Client: What chemical problem does this site pose for a binder?

Consultant: The target, an LprI-family lysozyme inhibitor from Colwelliaceae, presents a largely helical surface where aromatic side chains lie among acidic and basic ones. A binder has to cover the nonpolar parts while accommodating charges of both signs. The structures and effects discussed here are all computed, and none has been checked by experiment.

Client: The target sequence is: MIKRLIAIATPILFSSTLVFADTKDPIFAKCLSKETNTSKYSQCLDTVKIKIDRELETWVNNQLFILEEIARTTGRKSAYDMFKRSQKNFVTFRDNNCKWQFLAELPSNVSAPTYKECYILTSRDRIKELSRIAK

The starting design, a 77-residue minibinder, is: MTKEELKIIEEIIEVLKAIRKELARQAREVIEKIEALDEDDDPDELEELYDELIDKLAGVAAILFALKKILEEGKKQ

The two are predicted to dock like this:
Amino acid sequence: MIKRLIAIATPILFSSTLVFADTKDPIFAKCLSKETNTSKYSQCLDTVKIKIDRELETWVNNQLFILEEIARTTGRKSAYDMFKRSQKNFVTFRDNNCKWQFLAELPSNVSAPTYKECYILTSRDRIKELSRIAK
Amino acid sequence: MTKEELKIIEEIIEVLKAIRKELARQAREVIEKIEALDEDDDPDELEELYDELIDKLAGVAAILFALKKILEEGKKQ
Repeated sequence: MIKRLIAIATPILFSSTLVFADTKDPIFAKCLSKETNTSKYSQCLDTVKIKIDRELETWVNNQLFILEEIARTTGRKSAYDMFKRSQKNFVTFRDNNCKWQFLAELPSNVSAPTYKECYILTSRDRIKELSRIAK
Repeated sequence: MTKEELKIIEEIIEVLKAIRKELARQAREVIEKIEALDEDDDPDELEELYDELIDKLAGVAAILFALKKILEEGKKQ
């Protein structure tokens, strides 16, 4: 006589809590509050992009000055040269990574703000990295 | 360029390097203060200070790049 044993599996589901992340990054909040249409929103993002570009350039130059001093005192500029290459590669990655998102939105008029948002967020992440590394 | 003129430019560069280093230190400190704020705190004063420090750093960097180029060309003569 074979009696089937029903194994009661203890479901310890550590639940994946679904969090609805439906708001844009706070860096865009001023433009979102001011602008009534996509074209004006995209123009507002140009002001954020200009500020981010200046900020990124400043931290890039800060790192270049540090590495130039190391090259002068040690006679080795390999870190300086590799950082310049790293930064060039970052610019190429940002441009390509944001461009494919732009192209995926065409012909929609959200394509331009999509590119600019990607550019701003990616550059901000690099700024945070560079500001913490530069010691 | 004369040796005396090159020496003066080198001394100015060293002063500007020290200023740049201090401005960068202050800018990092302000970033840390902004990141330490909770959601109830208003970041506007710290963000304005940070923007001012970034503007000063950009200005010092531009002068340093110009002087280093002049120094390098002057040494080739």

What does E35N+D55N do?

Consultant: Predicted affinity is essentially unchanged. Binder Asn35 grazes target Lys128, where the glutamate had no steady partner, and Asn55 trades a salt bridge to target Arg54 for a hydrogen bond. Binder Arg28 and Ile31 lose contact with target Trp59. The starting design remains the parent, the best so far.

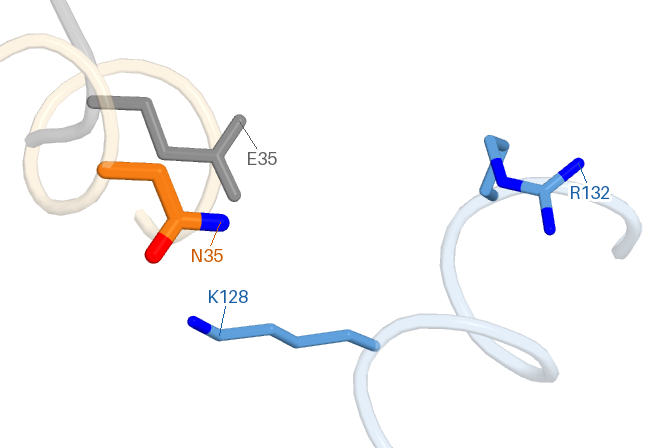
E35N near target Lys128 and Arg132, with the old side chain gray, the new one orange and target residues blue. The close-ups each come from a single predicted structure, whose polar contacts are dashed; the description keeps to bonds found in a majority of the models.

Client: And R28K+Y50N?

Consultant: This variant is expected to enhance affinity and becomes the parent. Both positions give up target Trp59: binder Lys28 still rests against target Ser131, and Asn50 keeps only the hydrogen bond to target Glu55. Binder Glu35 now packs against target Lys128. These contacts do not readily explain the gain.

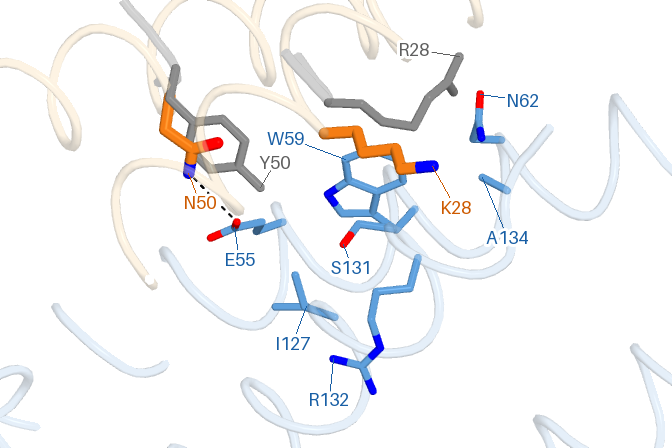
R28K+Y50N with target residues including Glu55, Trp59 and Ser131.

Client: What about D44E+D55E?

Consultant: The prediction hardly moves, so the parent stays. Both mutations lengthen an acid by one carbon. Binder position 44 loses its salt bridge to target Lys30, while Glu55 keeps the bridge to target Arg54 and adds packing against it.

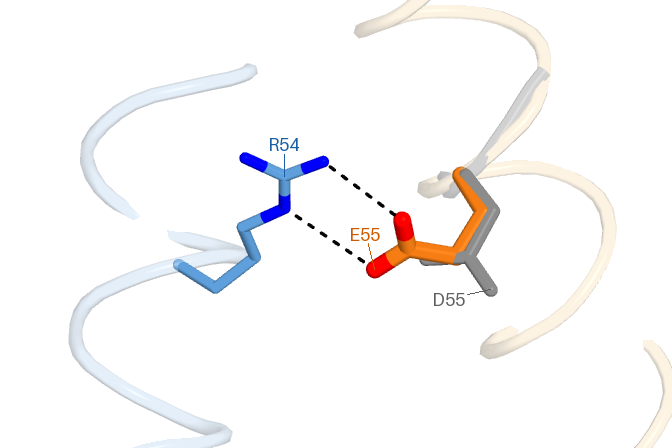
D55E beside target Arg54.

Client: How does K68F+E72D fare?

Consultant: Predicted affinity increases, and both mutations carry forward. Binder Lys68 formed a salt bridge with target Glu68; the phenylalanine instead lies against target Phe65, Glu68 and Arg72. Binder Asp72 pairs with target Arg72, which the glutamate did not steadily do. A ring can cover the nonpolar stems of charged residues while an acid meets the charged tip, so either mutation may contribute.

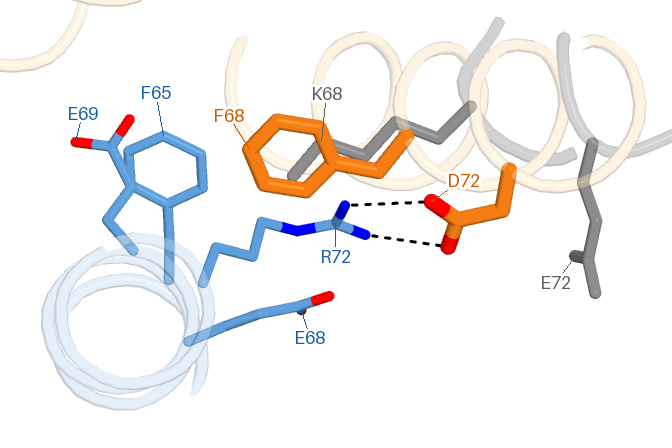
K68F+E72D with target Phe65, Glu68, Glu69 and Arg72.

Client: Next is K17R+I31R+L64F.

Consultant: That is a large predicted loss, and the binder shifts position. Binder Lys17 touched target Phe65 and formed a salt bridge with Glu69, whereas the arginine has no steady partner. Binder Arg31 still meets target Trp59, and Phe64 adds target Glu68 to its Phe65 contact, but binder Arg20 loses its hydrogen bond to target Asn62. The three bulkier side chains may together unseat the binder.

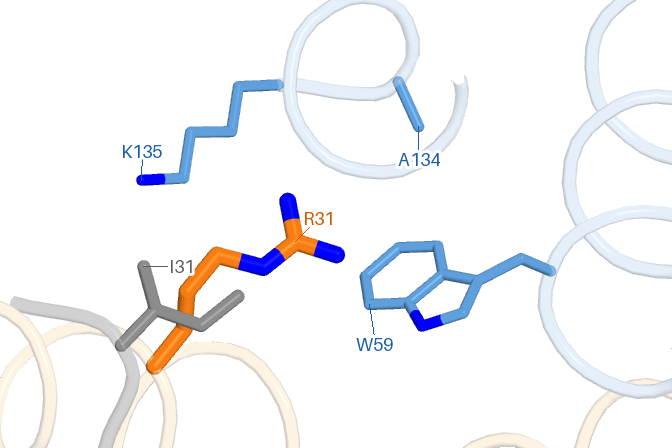
I31R near target Trp59, Ala134 and Lys135, with the old binder laid onto the new pose.

Client: What happens with K21S+L57T?

Consultant: It is expected to hurt. Binder Ser21 drops the lysine's faint contact with target Lys135, and Thr57 meets target Thr58 as leucine did. Despite new backbone hydrogen bonds from binder Lys28, packing is lost between binder Lys17 and target Phe65 and Glu69, and between binder Arg20 and target Ile66. The smaller, more polar threonine may fill the interface less well.

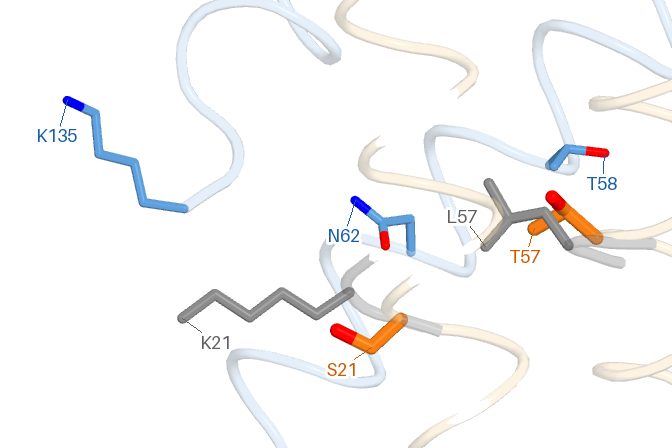
K21S+L57T with target Thr58, Asn62 and Lys135.

Client: And F65W+F68R?

Consultant: Predicted affinity holds about level, and neither mutation is kept. Binder Trp65 meets target Glu68 instead of Leu64 and Phe65. Binder Arg68 gives up the ring's contacts with target Phe65 and Glu68 but forms a salt bridge with Glu69. That may compensate, although it also places a positive charge against target Arg72.

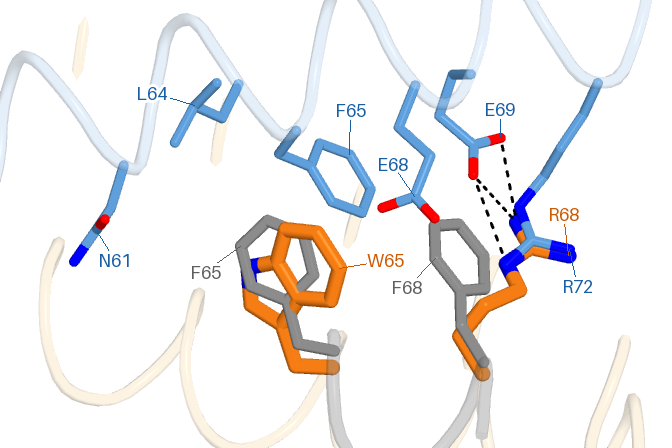
F65W+F68R with target residues including Leu64, Phe65, Glu68, Glu69 and Arg72.

Client: What does K17R+N50D+A58L give?

Consultant: Predicted affinity decreases, with a shift in pose. Binder Arg17 retains the bridge to target Glu69 but leaves Phe65 and approaches the like charge of Arg72. Binder Asp50 loses the hydrogen bond to target Glu55, plausibly because two acids repel. Binder Leu58 lacks the alanine's contact with target Thr58, perhaps for want of room.

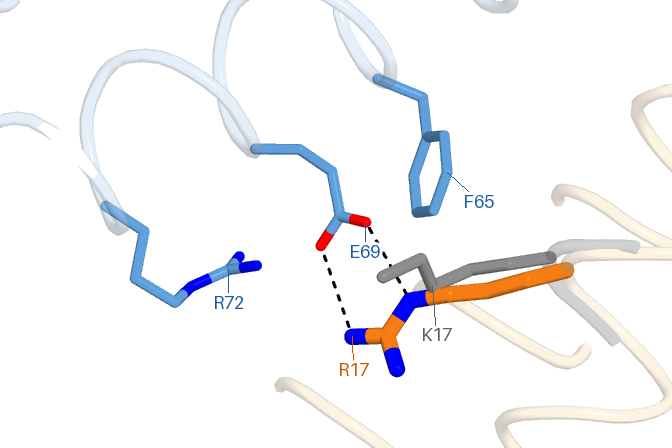
K17R with target Phe65, Glu69 and Arg72.

Client: How about R20I+I31L+I54R?

Consultant: This is expected to reduce affinity sharply, and the model cannot place the binder reliably. In the parent, binder Arg20 hydrogen-bonds to target Asn62, Ile31 touches target Trp59, and Ile54 nestles among target Glu55, Thr58 and Trp59. Removing a hydrogen-bond donor and putting a charge into a packed spot could both be costly, though the new contacts are unknown.

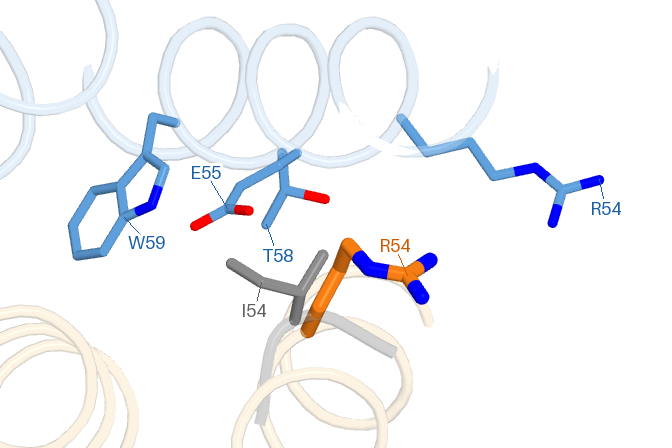
I54R with target Arg54, Glu55, Thr58 and Trp59.

Client: And I54V+L64M?

Consultant: A predicted loss. Binder Val54, one carbon smaller than isoleucine, keeps target Glu55 but no longer reaches Thr58 or Trp59. Binder Met64 touches target Phe65 as leucine did. The lost contacts make position 54 the likelier cause, although packing also thins at binder positions 58, 65 and 68.

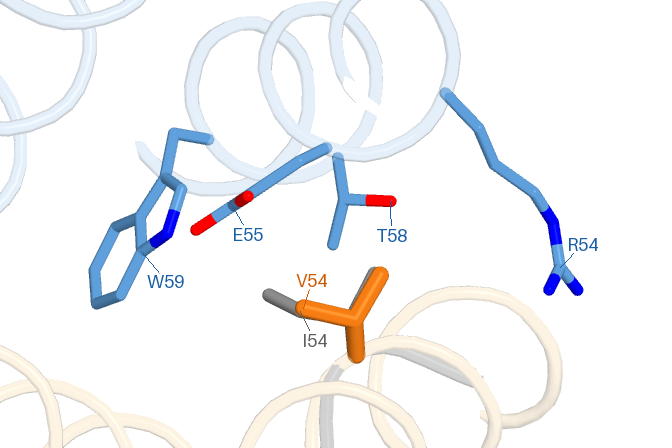
I54V with target Arg54, Glu55, Thr58 and Trp59.

Client: What about R20L+A24R+D55E?

Consultant: Predicted affinity decreases steeply, and the pose changes. Binder Leu20 keeps target Phe65 but loses Ile66 and the hydrogen bond to Asn62. Binder Arg24 still touches target Trp59, as alanine did, and hydrogen-bonds to Asn62 and the Lys135 backbone, while binder Glu55 loses target Arg54. Supplying arginine from another position apparently does not preserve the fit.

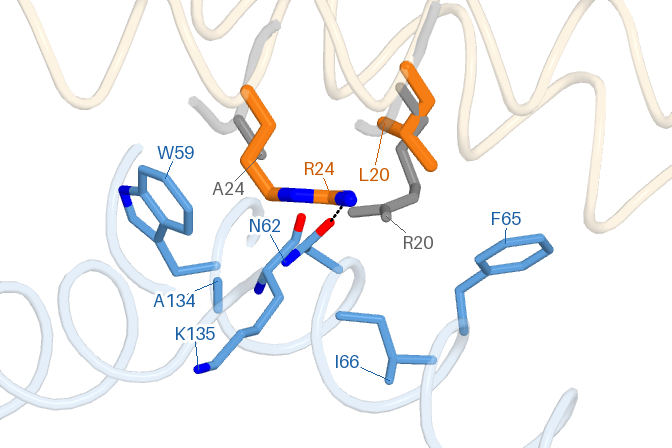
R20L+A24R with target residues including Trp59, Asn62, Phe65 and Lys135.

Client: What does K21Q+A27V+F68K do?

Consultant: It is expected to reduce affinity. Binder Gln21 still brushes target Lys135, and Val27 still meets target Trp59. Binder Lys68 recovers its salt bridge with target Glu68 but gives up the ring's packing, and binder Phe65 loses target Leu64 and Phe65. This suggests phenylalanine suits position 68 better than lysine, though the other mutations may share the cost.

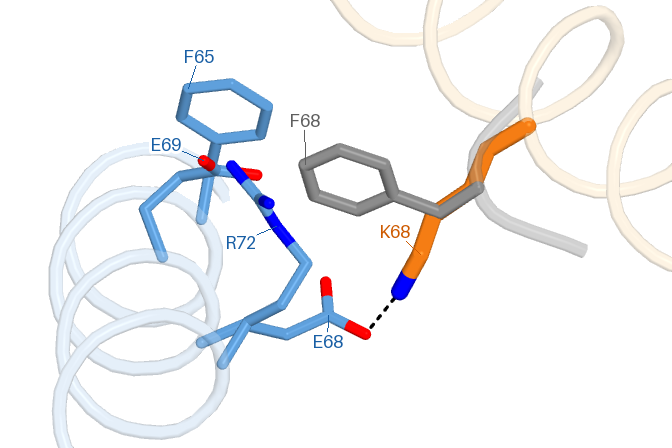
F68K with target Phe65, Glu68, Glu69 and Arg72.

Client: And E35D+D40S+A61V?

Consultant: This one is expected to help, and it takes over as parent. Binder Asp35 preserves the packing and salt bridge with target Lys128, and loop position 40 has no steady contact before or after. Binder Val61 reaches target Asn61 and Asn62, where alanine made no lasting contact, and binder Leu57 gains target Trp59. Filling a gap with valine is a plausible explanation, but no variant isolates it.

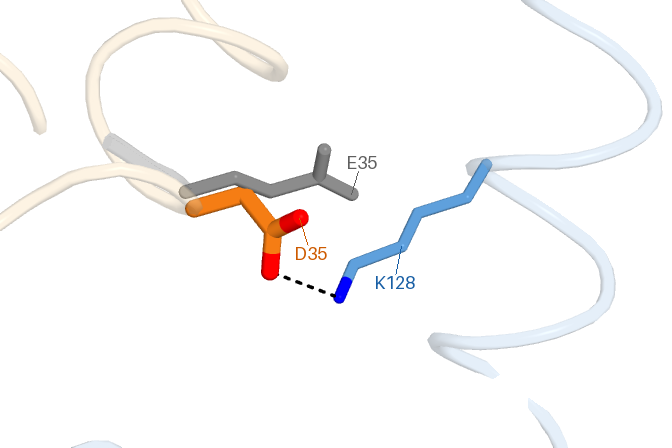
E35D beside target Lys128.

Client: How does A24V+E47F+D51Q compare?

Consultant: No clear change is predicted, so the parent stands. Binder Val24 meets target Trp59 as alanine did, and Phe47 finds target Pro26 and Ile27 where the glutamate had no partner. However, binder Gln51 gives up the salt bridge to target Lys51, and binder Asp44 loses its bridge to target Lys30. New packing may offset lost charge pairing.

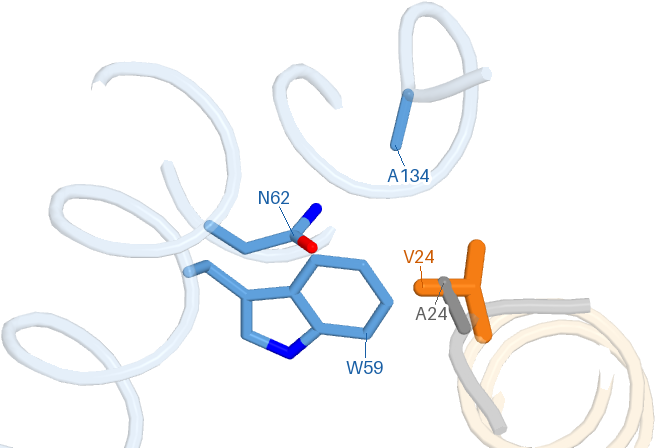
A24V with target Trp59, Asn62 and Ala134.

Client: What about R20Y+I54V?

Consultant: Predicted affinity decreases. Binder Tyr20 keeps target Phe65 and the hydrogen bond to Asn62, but loses the arginine's reach to Ile66 and the Lys135 backbone. Binder Val54 again falls short of target Trp59. Either could matter, and an Asn62 hydrogen bond does not seem enough to protect the fit.

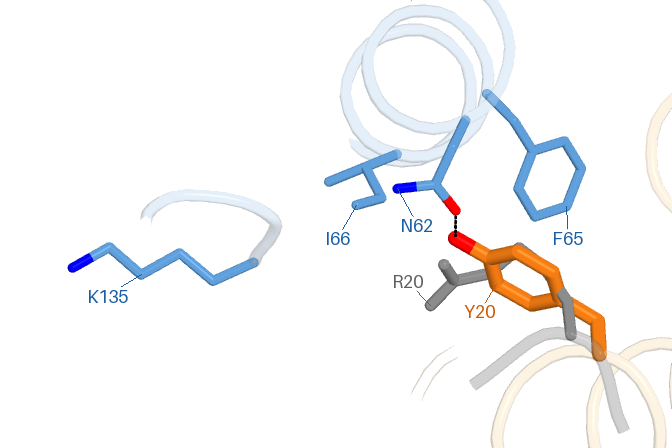
R20Y with target Asn62, Phe65, Ile66 and Lys135.

Client: And N50Y+V61L?

Consultant: Predicted affinity is about the same, and the parent is retained. Binder Tyr50 adds a hydrogen bond to target Trp59 alongside the one to Glu55, and Leu61 extends the valine's contacts to target Phe65. Meanwhile, binder Leu57 loses target Trp59 and Asn62, so the larger side chains may simply redistribute the packing.

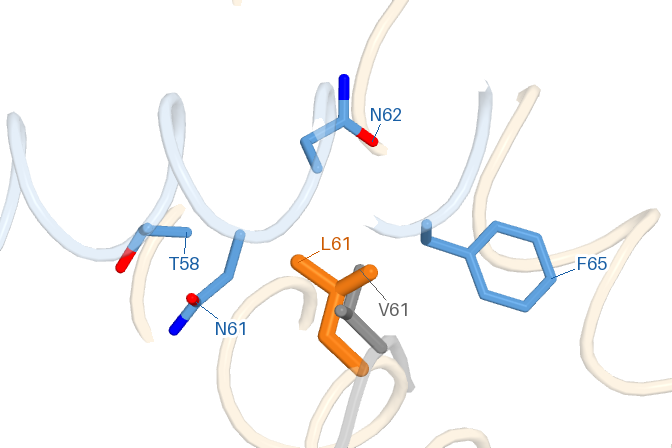
V61L with target Thr58, Asn61, Asn62 and Phe65.

Client: Which design comes out best overall?

Consultant: The one carrying R28K+E35D+D40S+Y50N+A61V+K68F+E72D, which has a confidently modelled interface and a large predicted gain over the start. Its sequence is: MTKEELKIIEEIIEVLKAIRKELARQAKEVIEKIDALDESDDPDELEELNDELIDKLAGVVAILFALFKILDEGKKQ

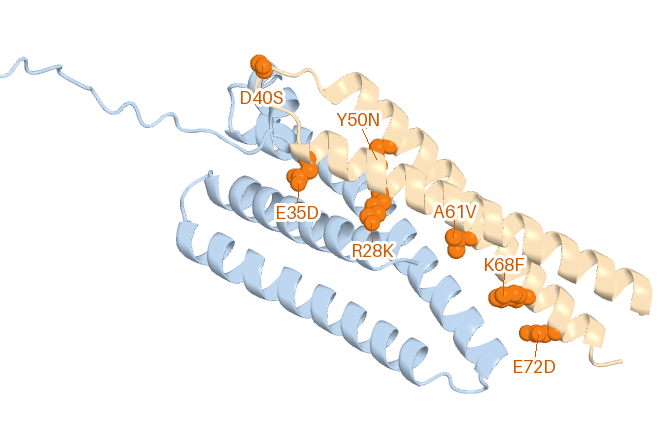
The final complex, with the target pale blue, the binder pale orange and side chains that differ from the start as orange spheres.

Client: So what does this target want from a binder?

Consultant: The predictions favor nonpolar cover for its two aromatic residues. Binder Ala24, Ala27, Ile31, Ile54 and Leu57 surround target Trp59, while binder Leu64, Phe65 and Phe68 cover target Phe65. Between them, valine or leucine at binder position 61 reaches target Asn61 and Asn62.

They also favor binder Arg20, which combines packing with hydrogen bonds, Lys17 opposite target Glu69, and a neutral hydrogen-bonding residue at position 50 facing target Glu55. Around the edge, binder aspartates 35, 44, 51, 55 and 72 pair with target Lys128, Lys30, Lys51, Arg54 and Arg72, respectively, though several of these bridges appear replaceable.

Avoid replacing binder Arg20, shrinking or charging Ile54, or swapping Lys17 for arginine. Every variant with one of those mutations has lower predicted affinity, although each also carries other changes.